The target is ribosome-binding factor A from Ureaplasma: MANEVRVARLESLIKDVINNALANEINDKIAKLARVTAVRLSNDLSVAKIFLDAHKRESMLKVLENVNKVSGLLRSKLAAEWTSYKVPELRFVIDETIDYANHIDELFKKIKQQEN

The starting binder is a nanobody (VHH): EVQLVESGGGVVQPGGSLRLSCAASGFILGLYDMSWVRQAPGKGPEWVSSIRNNGSNTLYADSVKGRFTISRDNSKNTLYLQMNSLRPEDTALYYCARDSLYSFDPSSISGFDHSSQGTLVTVSS

Computed backbone of the complex, before any changes:
């Protein structure tokens, strides 16, 4: 069982490695649009949930699909930096807090356009 | 508001087939892991199947493997469960559920953040 300080440091490491890999170490133009905003590691360190920002709502599904296609390469980049027993399985999810904020902004824009 | 509305339940004879649908609104279904759960009369909920957000990667309870197929259609924002070779023990209230983004086990019922009300499937002669 890992303590909270160790888990937080590993989550920060995962975030840094994956962001660097997306920016500098993969060739998928659509996956490179993703930015990691948060990482959540399971208590047994076996699974890491990687929260992604994609700047445009309409491209979020396509960005997620393309990140999933390069997931093995991303995990291999993490393995090069990983010092614990097992490299976690990476599971990519969309950062919902960004979706909610953008959705509210889009609703206000639609209301204003309808008032013309 | 997140909503899940299921349909397709009914009465069918053993060996028959049904297709359940679960229409999602208020979120993009393909971005989430999604599950089907059933609850037989007088029993607790039982996880049936999940589909992960990473394409069409699917998981099934042993009791339904080979007979049930989970699928989704992102253009219709709809989740499906094709149930073939139905048996009397498949009689249950079936509902769909959305896995929390924070859940690590899609087969864990405690990891759902939204669910539908359910549609009854009855398998009897």
């Amino acid at each position: 069982m890992a303590n909270e300080v160790r888990v937080a440091r590993l989550e920060s490491l995962i975030k840094d490695v994956i962001n660097n890999a997306l920016a500098n170490e993969i060739n998928d133009k659509i996956a490179k649009l993703a930015r990691v905003t948060a990482v959540r590691l399971s208590n047994d360190l076996s699974v890491a949930k990687i929260f992604l920002d994609a700047h445009k709502r309409e491209s979020m599904l396509k960005v997620l699909e393309n990140v999933n296609k390069v997931s093995g390469l991303l995990r291999s980049k993490l393995a090069a930096e990983w010092t614990s027993y097992k490299v976690p399985e990476l599971r990519f999810v969309i950062d919902e807090t960004i979706d909610y904020a953008n959705h509210i902004d889009e609703l206000f824009k639609k209301i204003k356009q309808q008032e013309n | 508001e997140v909503q899940l509305v299921e349909s397709g339940g009914g009465v069918v004879q053993p060996g028959g087939s049904l297709r359940l649908s679960c229409a999602a609104s208020g979120f993009i279904l393909g971005l989430y892991d999604m599950s089907w759960v059933r609850q037989a009369p007088g029993k607790g909920p039982e996880w049936v199947s999940s589909i992960r957000n990473n394409g069409s990667n699917t998981l099934y309870a042993d009791s339904v493997k080979g007979r049930f197929t989970i699928s989704r259609d992102n253009s219709k924002n709809t989740l499906y469960l094709q149930m073939n070779s139905l048996r009397p023990e498949d009689t249950a209230l079936y509902y769909c559920a959305r896995d929390s983004l924070y859940s690590f086990d899609p087969s864990s019922i405690s990891g759902f953040d939204h669910s539908s009300q359910g549609t009854l499937v009855t398998v009897s002669s």

The site combines a helical surface (target Leu61, Leu64, Asn68), neighbouring strands (Arg40, Val47, Lys49, Phe51, Arg91 to Val93) and a loop (Ile94 to Glu96). Numbering is sequential along each chain and follows no antibody scheme. Each variant is made from, and compared with, the best design so far, called the template. All structures and outcomes are computed, with no assay behind them.

## Variant 1: Arg52Trp and Phe104Asn

Relative to the template, Arg52Trp with Phe104Asn makes the predicted interaction far weaker. Binder Phe104 normally lies against target Arg40, Leu41, Ser42, Val47 and Lys49, while binder Arg52 sits beside the like-charged target Arg91. The variant has no reliable binding position. A small amide plausibly cannot cover the surface that the ring does, although the bulky tryptophan may share the blame.

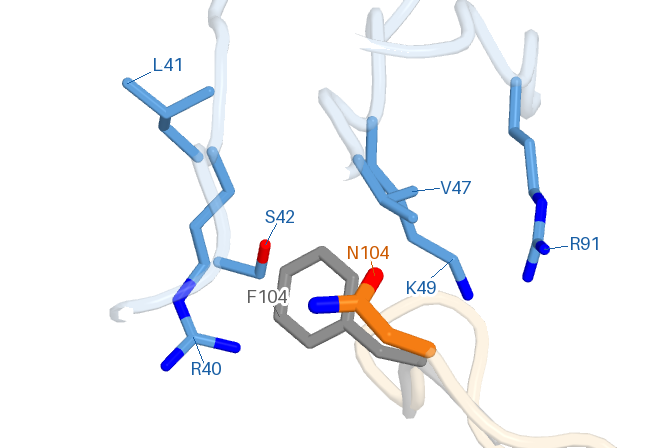
Phe104Asn, overlaid on the template's pose, with the old side chain gray, the new one orange, and target Arg40, Leu41, Ser42, Val47, Lys49 and Arg91 blue. Each close-up shows one of several predicted models, with close polar atoms joined by dashes; the description keeps to bonds found in a majority of the models.

## Variant 2: Tyr102Gly

Given Tyr102Gly, predicted binding drops sharply. The binder's tyrosine rests against target Arg40 and Phe51, and without it the complex cannot be placed with confidence. Glycine both removes the ring and loosens the backbone, so the cost may lie in packing, loop shape or both.

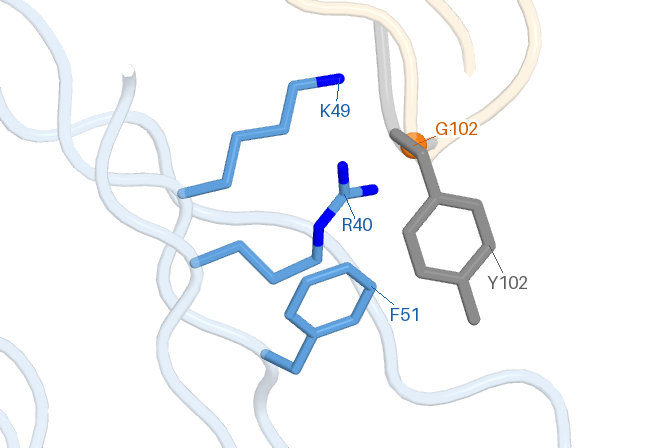
Tyr102Gly beside target Arg40, Lys49 and Phe51.

## Variant 3: Leu101Phe

Leu101Phe is likely to be highly detrimental to binding. Binder Leu101 touches target Val93 and Glu96 and makes a backbone hydrogen bond to Lys49. Phenylalanine leaves no well-defined complex despite also being hydrophobic, which suggests that size and shape matter here.

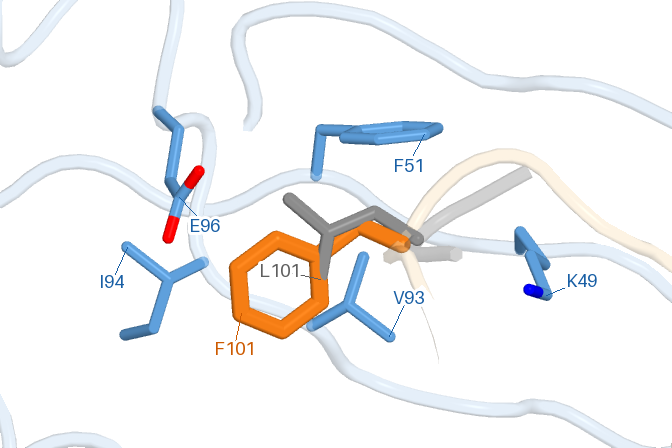
Leu101Phe among target Lys49, Phe51, Val93 and Glu96.

## Variant 4: Leu101His

Due to Leu101His, the modelled interaction is severely undermined. The binder's placement is again uncertain. Histidine is smaller than phenylalanine but also flat, and it is polar, so it probably makes a poor substitute for an aliphatic group against target Val93.

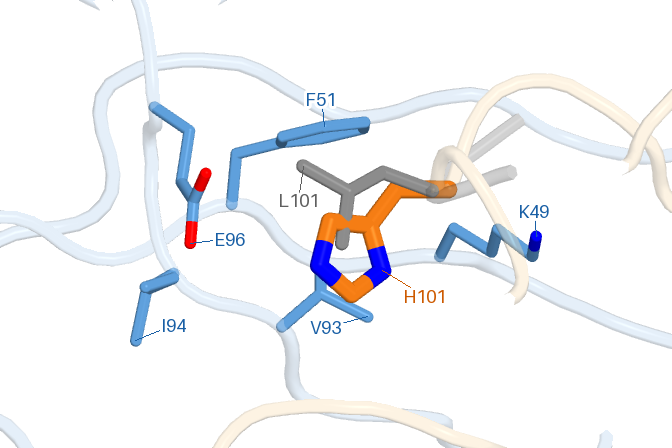
Leu101His among target Lys49, Phe51, Val93 and Glu96.

## Variant 5: Arg98Lys and Phe104Tyr

When Arg98Lys and Phe104Tyr are applied, contact with the target is expected to weaken greatly. In the template, binder Arg98 only grazes target Glu96, whereas binder Phe104 is closely surrounded. Both mutations look conservative, yet no dependable arrangement emerges. The added hydroxyl may lack room or a partner, but its effect cannot be separated from that of the lysine.

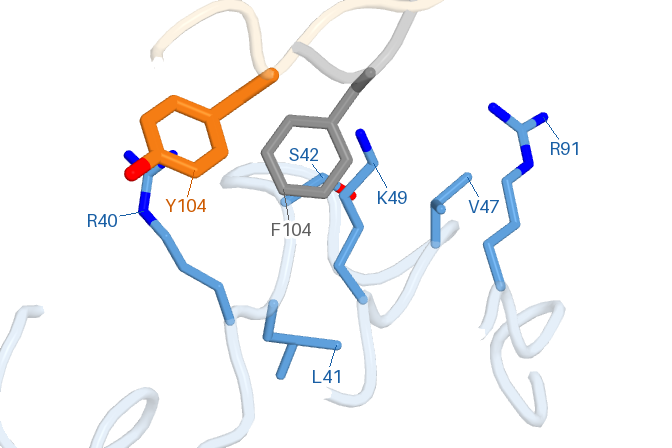
Phe104Tyr, overlaid on the template's pose, near target Arg40, Ser42, Val47 and Lys49.

## Variant 6: Gly30Phe and Phe104Val

Gly30Phe with Phe104Val makes the computed interaction far weaker than the template's. Binder Gly30 lies at the edge of contact with target Leu61, and the variant's own contacts are unresolved. A ring at position 30 could crowd the helix, while valine may be too short to span the patch between target Arg40 and Lys49.

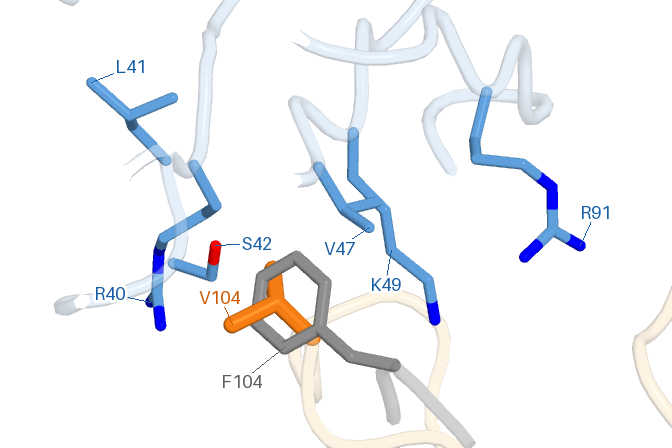
Phe104Val near target Arg40, Ser42, Val47 and Lys49.

## Variant 7: Arg98Tyr

With Arg98Tyr, predicted binding falls steeply. The binder loses any clear position on the target, which the arginine's marginal contact with target Glu96 does not explain. Its charge, or a role in supporting the binder's third loop, may matter.

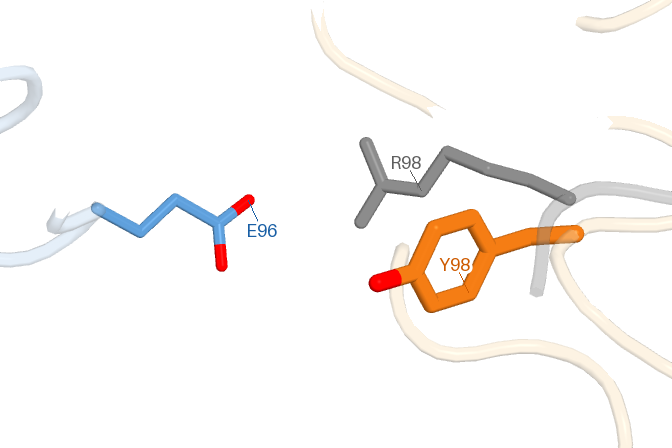
Arg98Tyr, overlaid on the template's pose, with target Glu96.

## Variant 8: Asn53Leu

Asn53Leu is predicted to be very harmful to binding. Binder Asn53 leans on target Leu64 and hydrogen-bonds to the backbone of Phe92. Leucine is similar in size, but its side chain cannot form that bond, a likely reason why no settled complex appears. The starting design remains the template.

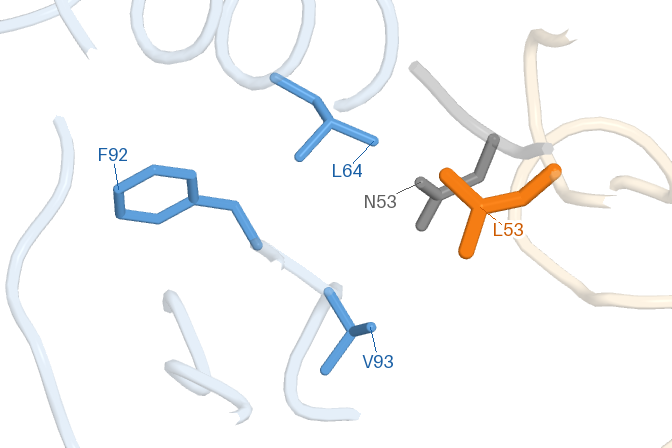
Asn53Leu beside target Leu64, Phe92 and Val93.

## Variant 9: Leu101Val

Due to Leu101Val, the modelled interaction is greatly reinforced. Valine keeps the backbone hydrogen bond to target Lys49 and the contacts with Val93 and Glu96, and it also meets Phe51. A side chain that branches at the β-carbon may fit this strand surface better and favor an extended backbone. Binder Asp113 comes near the like-charged target Glu96, apparently at a tolerable cost. This variant becomes the template.

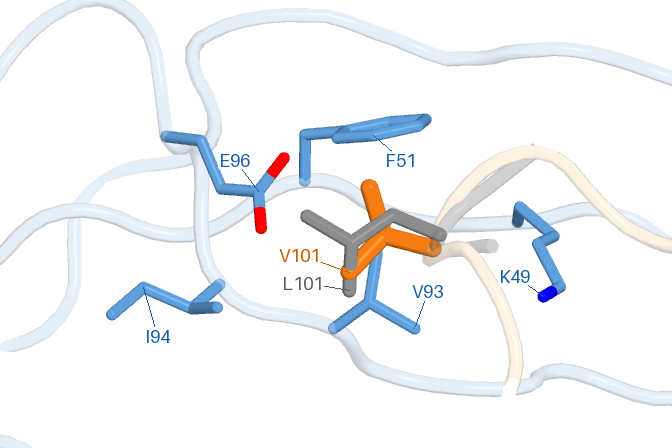
Leu101Val among target Lys49, Phe51, Val93 and Glu96.

## Variant 10: Leu31Tyr and Tyr102Trp

When Leu31Tyr and Tyr102Trp are introduced, binding is expected to weaken greatly. Binder Leu31 sits against target Met60, Leu61, Leu64 and Ile94, and tyrosine retains all but Leu64. Binder Trp102 meets target Arg40 and Phe51 as before.

Elsewhere, binder Tyr32 parts from target Ile94, and target Glu96 loses both its contact with binder Val101 and a salt bridge that binder Arg98 makes in the current template. The larger rings may unsettle the surrounding fit, though neither is tested alone.

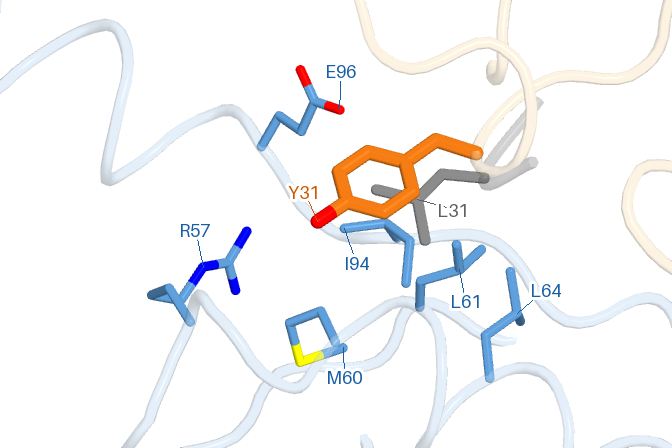
Leu31Tyr near target Met60, Leu61, Leu64 and Ile94.

## Variant 11: Asn54Ser and Ser56Gly

Relative to the template, Asn54Ser with Ser56Gly makes the predicted interaction stronger. Binder Asn54 simply rests against target Asn68, whereas serine makes a backbone hydrogen bond to it and touches Glu65. Binder position 56, previously without steady contact, now brushes Asn68. Binder Asn53 also gains a hydrogen bond to Asn68, and binder Arg52 comes against target Arg91. Together, the smaller residues seem to let the loop settle against the helix. Both are carried forward.

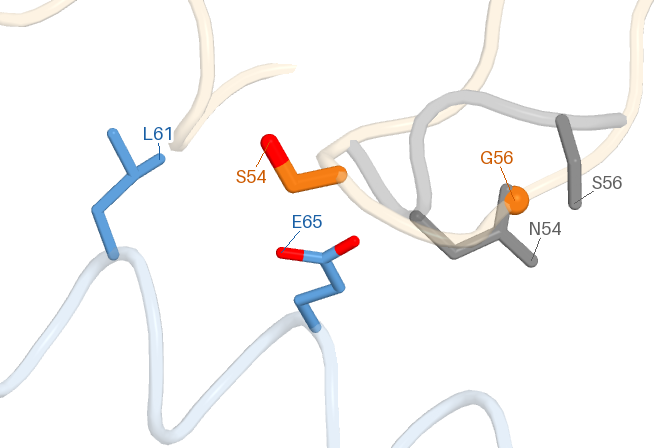
Asn54Ser and Ser56Gly, with the old binder overlaid on the new pose, near target Leu61 and Glu65.

## Variant 12: Leu31Met and Val101Leu

Given Leu31Met and Val101Leu, computed binding drops. Methionine gives up the contact with target Leu64, and leucine at 101 gives up target Phe51. The salt bridge from binder Arg98 to target Glu96 disappears, as does the like-charge approach of binder Asp113. Reversing the mutation of variant 9 could account for the decline, so the effect of methionine remains unclear.

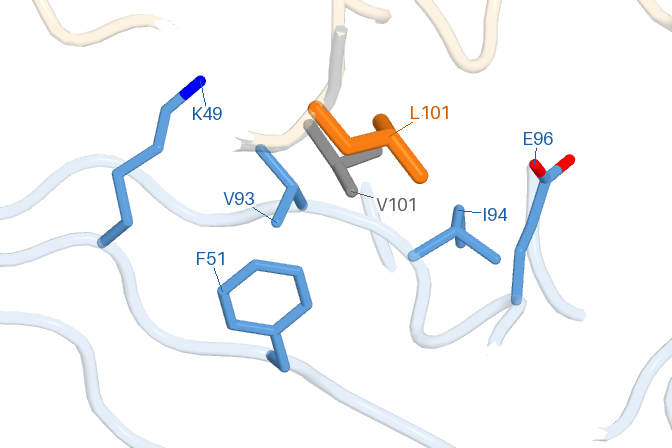
Val101Leu among target Lys49, Phe51, Val93 and Glu96.

## Variant 13: Leu31Phe and Gly55Ser

Leu31Phe with Gly55Ser is likely to be detrimental to binding. The phenylalanine keeps target Met60, Leu61 and Ile94 but exchanges Leu64 for the target's Ile104. Binder Ser55 lies against target Asn68, where glycine only skims Glu65 and Asn68. New contacts thus need not help: the ring may fit the hydrophobic patch less well than leucine, or serine may strain a turn suited to glycine.

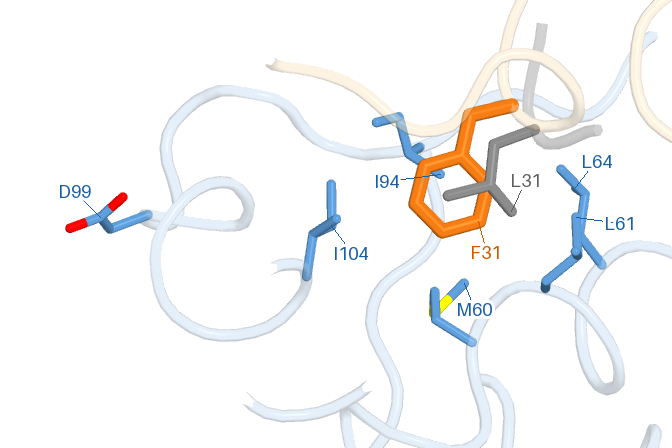
Leu31Phe near target Met60, Leu61, Leu64, Ile94 and Ile104.

## Variant 14: Gly30Lys and Tyr32Ile

Due to Gly30Lys and Tyr32Ile, the predicted interaction is badly undermined. In the template, binder Tyr32 touches target Ile94 and hydrogen-bonds to Glu96, while binder Gly30 just reaches target Leu61 and Leu64. The variant gives no trustworthy geometry. Isoleucine's side chain cannot supply the hydrogen bond, and lysine adds bulk and charge beside a hydrophobic surface, so either could be responsible.

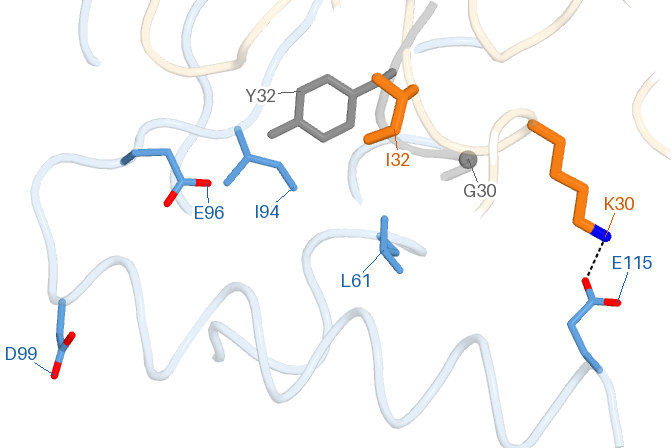
Tyr32Ile and Gly30Lys with target Leu61, Ile94 and Glu96.

## Variant 15: Arg52Glu and Val101Ile

When Arg52Glu and Val101Ile are applied, contact with the target is expected to strengthen. Glutamate replaces the like-charge pairing at target Arg91 with a salt bridge. Isoleucine, β-branched like valine, keeps the backbone bond to target Lys49 and the packing with Phe51 and Val93, and touches Asp95 in place of Glu96.

Other contacts shift too. Binder Ile28 gains a backbone hydrogen bond to target Glu96, which binder Leu31 now also touches. Binder Leu31 and Tyr32 leave target Ile94, and binder Ser54 leaves target Glu65. Charge complementarity is an attractive explanation, but the gain belongs to the pair, and both enter the template.

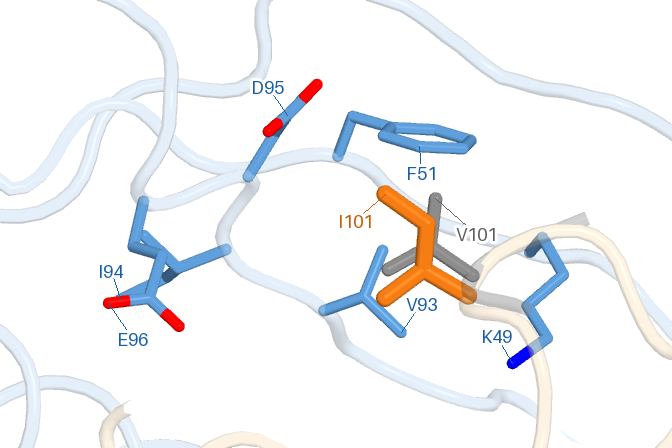
Val101Ile among target Lys49, Phe51, Val93, Asp95 and Glu96.

## Variant 16: Gly30Arg and Ser103Asn

Relative to the template, Gly30Arg with Ser103Asn makes the modelled interaction far weaker. Binder Ser103 makes a backbone hydrogen bond to target Lys49, and binder Gly30 lies close to target Leu61 and Leu64. The mutant's contacts cannot be assigned. Arginine may crowd the helix, or asparagine may distort the loop that presents the backbone bond.

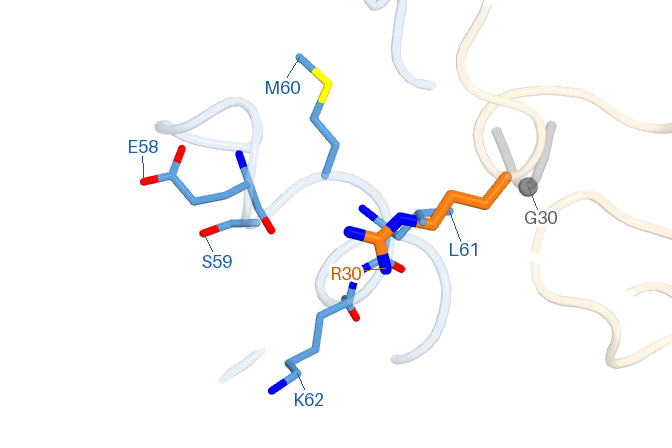
Gly30Arg, overlaid on the template's pose, beside target Glu58 to Lys62.

## What the target asks of a binder

The best design is variant 15, with predicted binding far better than that of the start. It carries Arg52Glu, Asn54Ser, Ser56Gly and Leu101Ile.

Its sequence is: EVQLVESGGGVVQPGGSLRLSCAASGFILGLYDMSWVRQAPGKGPEWVSSIENSGGNTLYADSVKGRFTISRDNSKNTLYLQMNSLRPEDTALYYCARDSIYSFDPSSISGFDHSSQGTLVTVSS

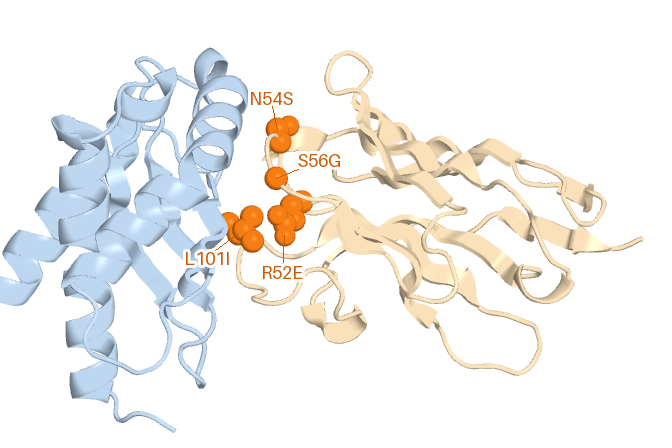
The final complex, with the target pale blue, the binder pale orange and the side chains that differ from the start as orange spheres.

Against the target's strands, the predictions favor a β-branched aliphatic residue at binder position 101, tyrosine at 102 and phenylalanine at 104, with backbone hydrogen bonds from 101 and Ser103 to target Lys49. They disfavor rings at 101, glycine at 102 and tyrosine in place of Arg98. Every replacement of Phe104 fares badly, though always alongside another mutation.

In the binder's second loop, they favor Asn53 over leucine, probably because its amide can bond to the backbone of target Phe92. Paired mutations support an acidic residue at 52, opposite target Arg91, and small residues at 54 to 56, beside target Asn68.

In the first loop, again on paired evidence, they favor keeping Gly30, Leu31 against target Met60 and Leu61, and Tyr32 as a hydrogen-bond partner for target Glu96. Large side chains at 30 and aromatic ones at 31 are best avoided. Across this site, predicted binding gains more from matched shape and polar pairing than from added bulk.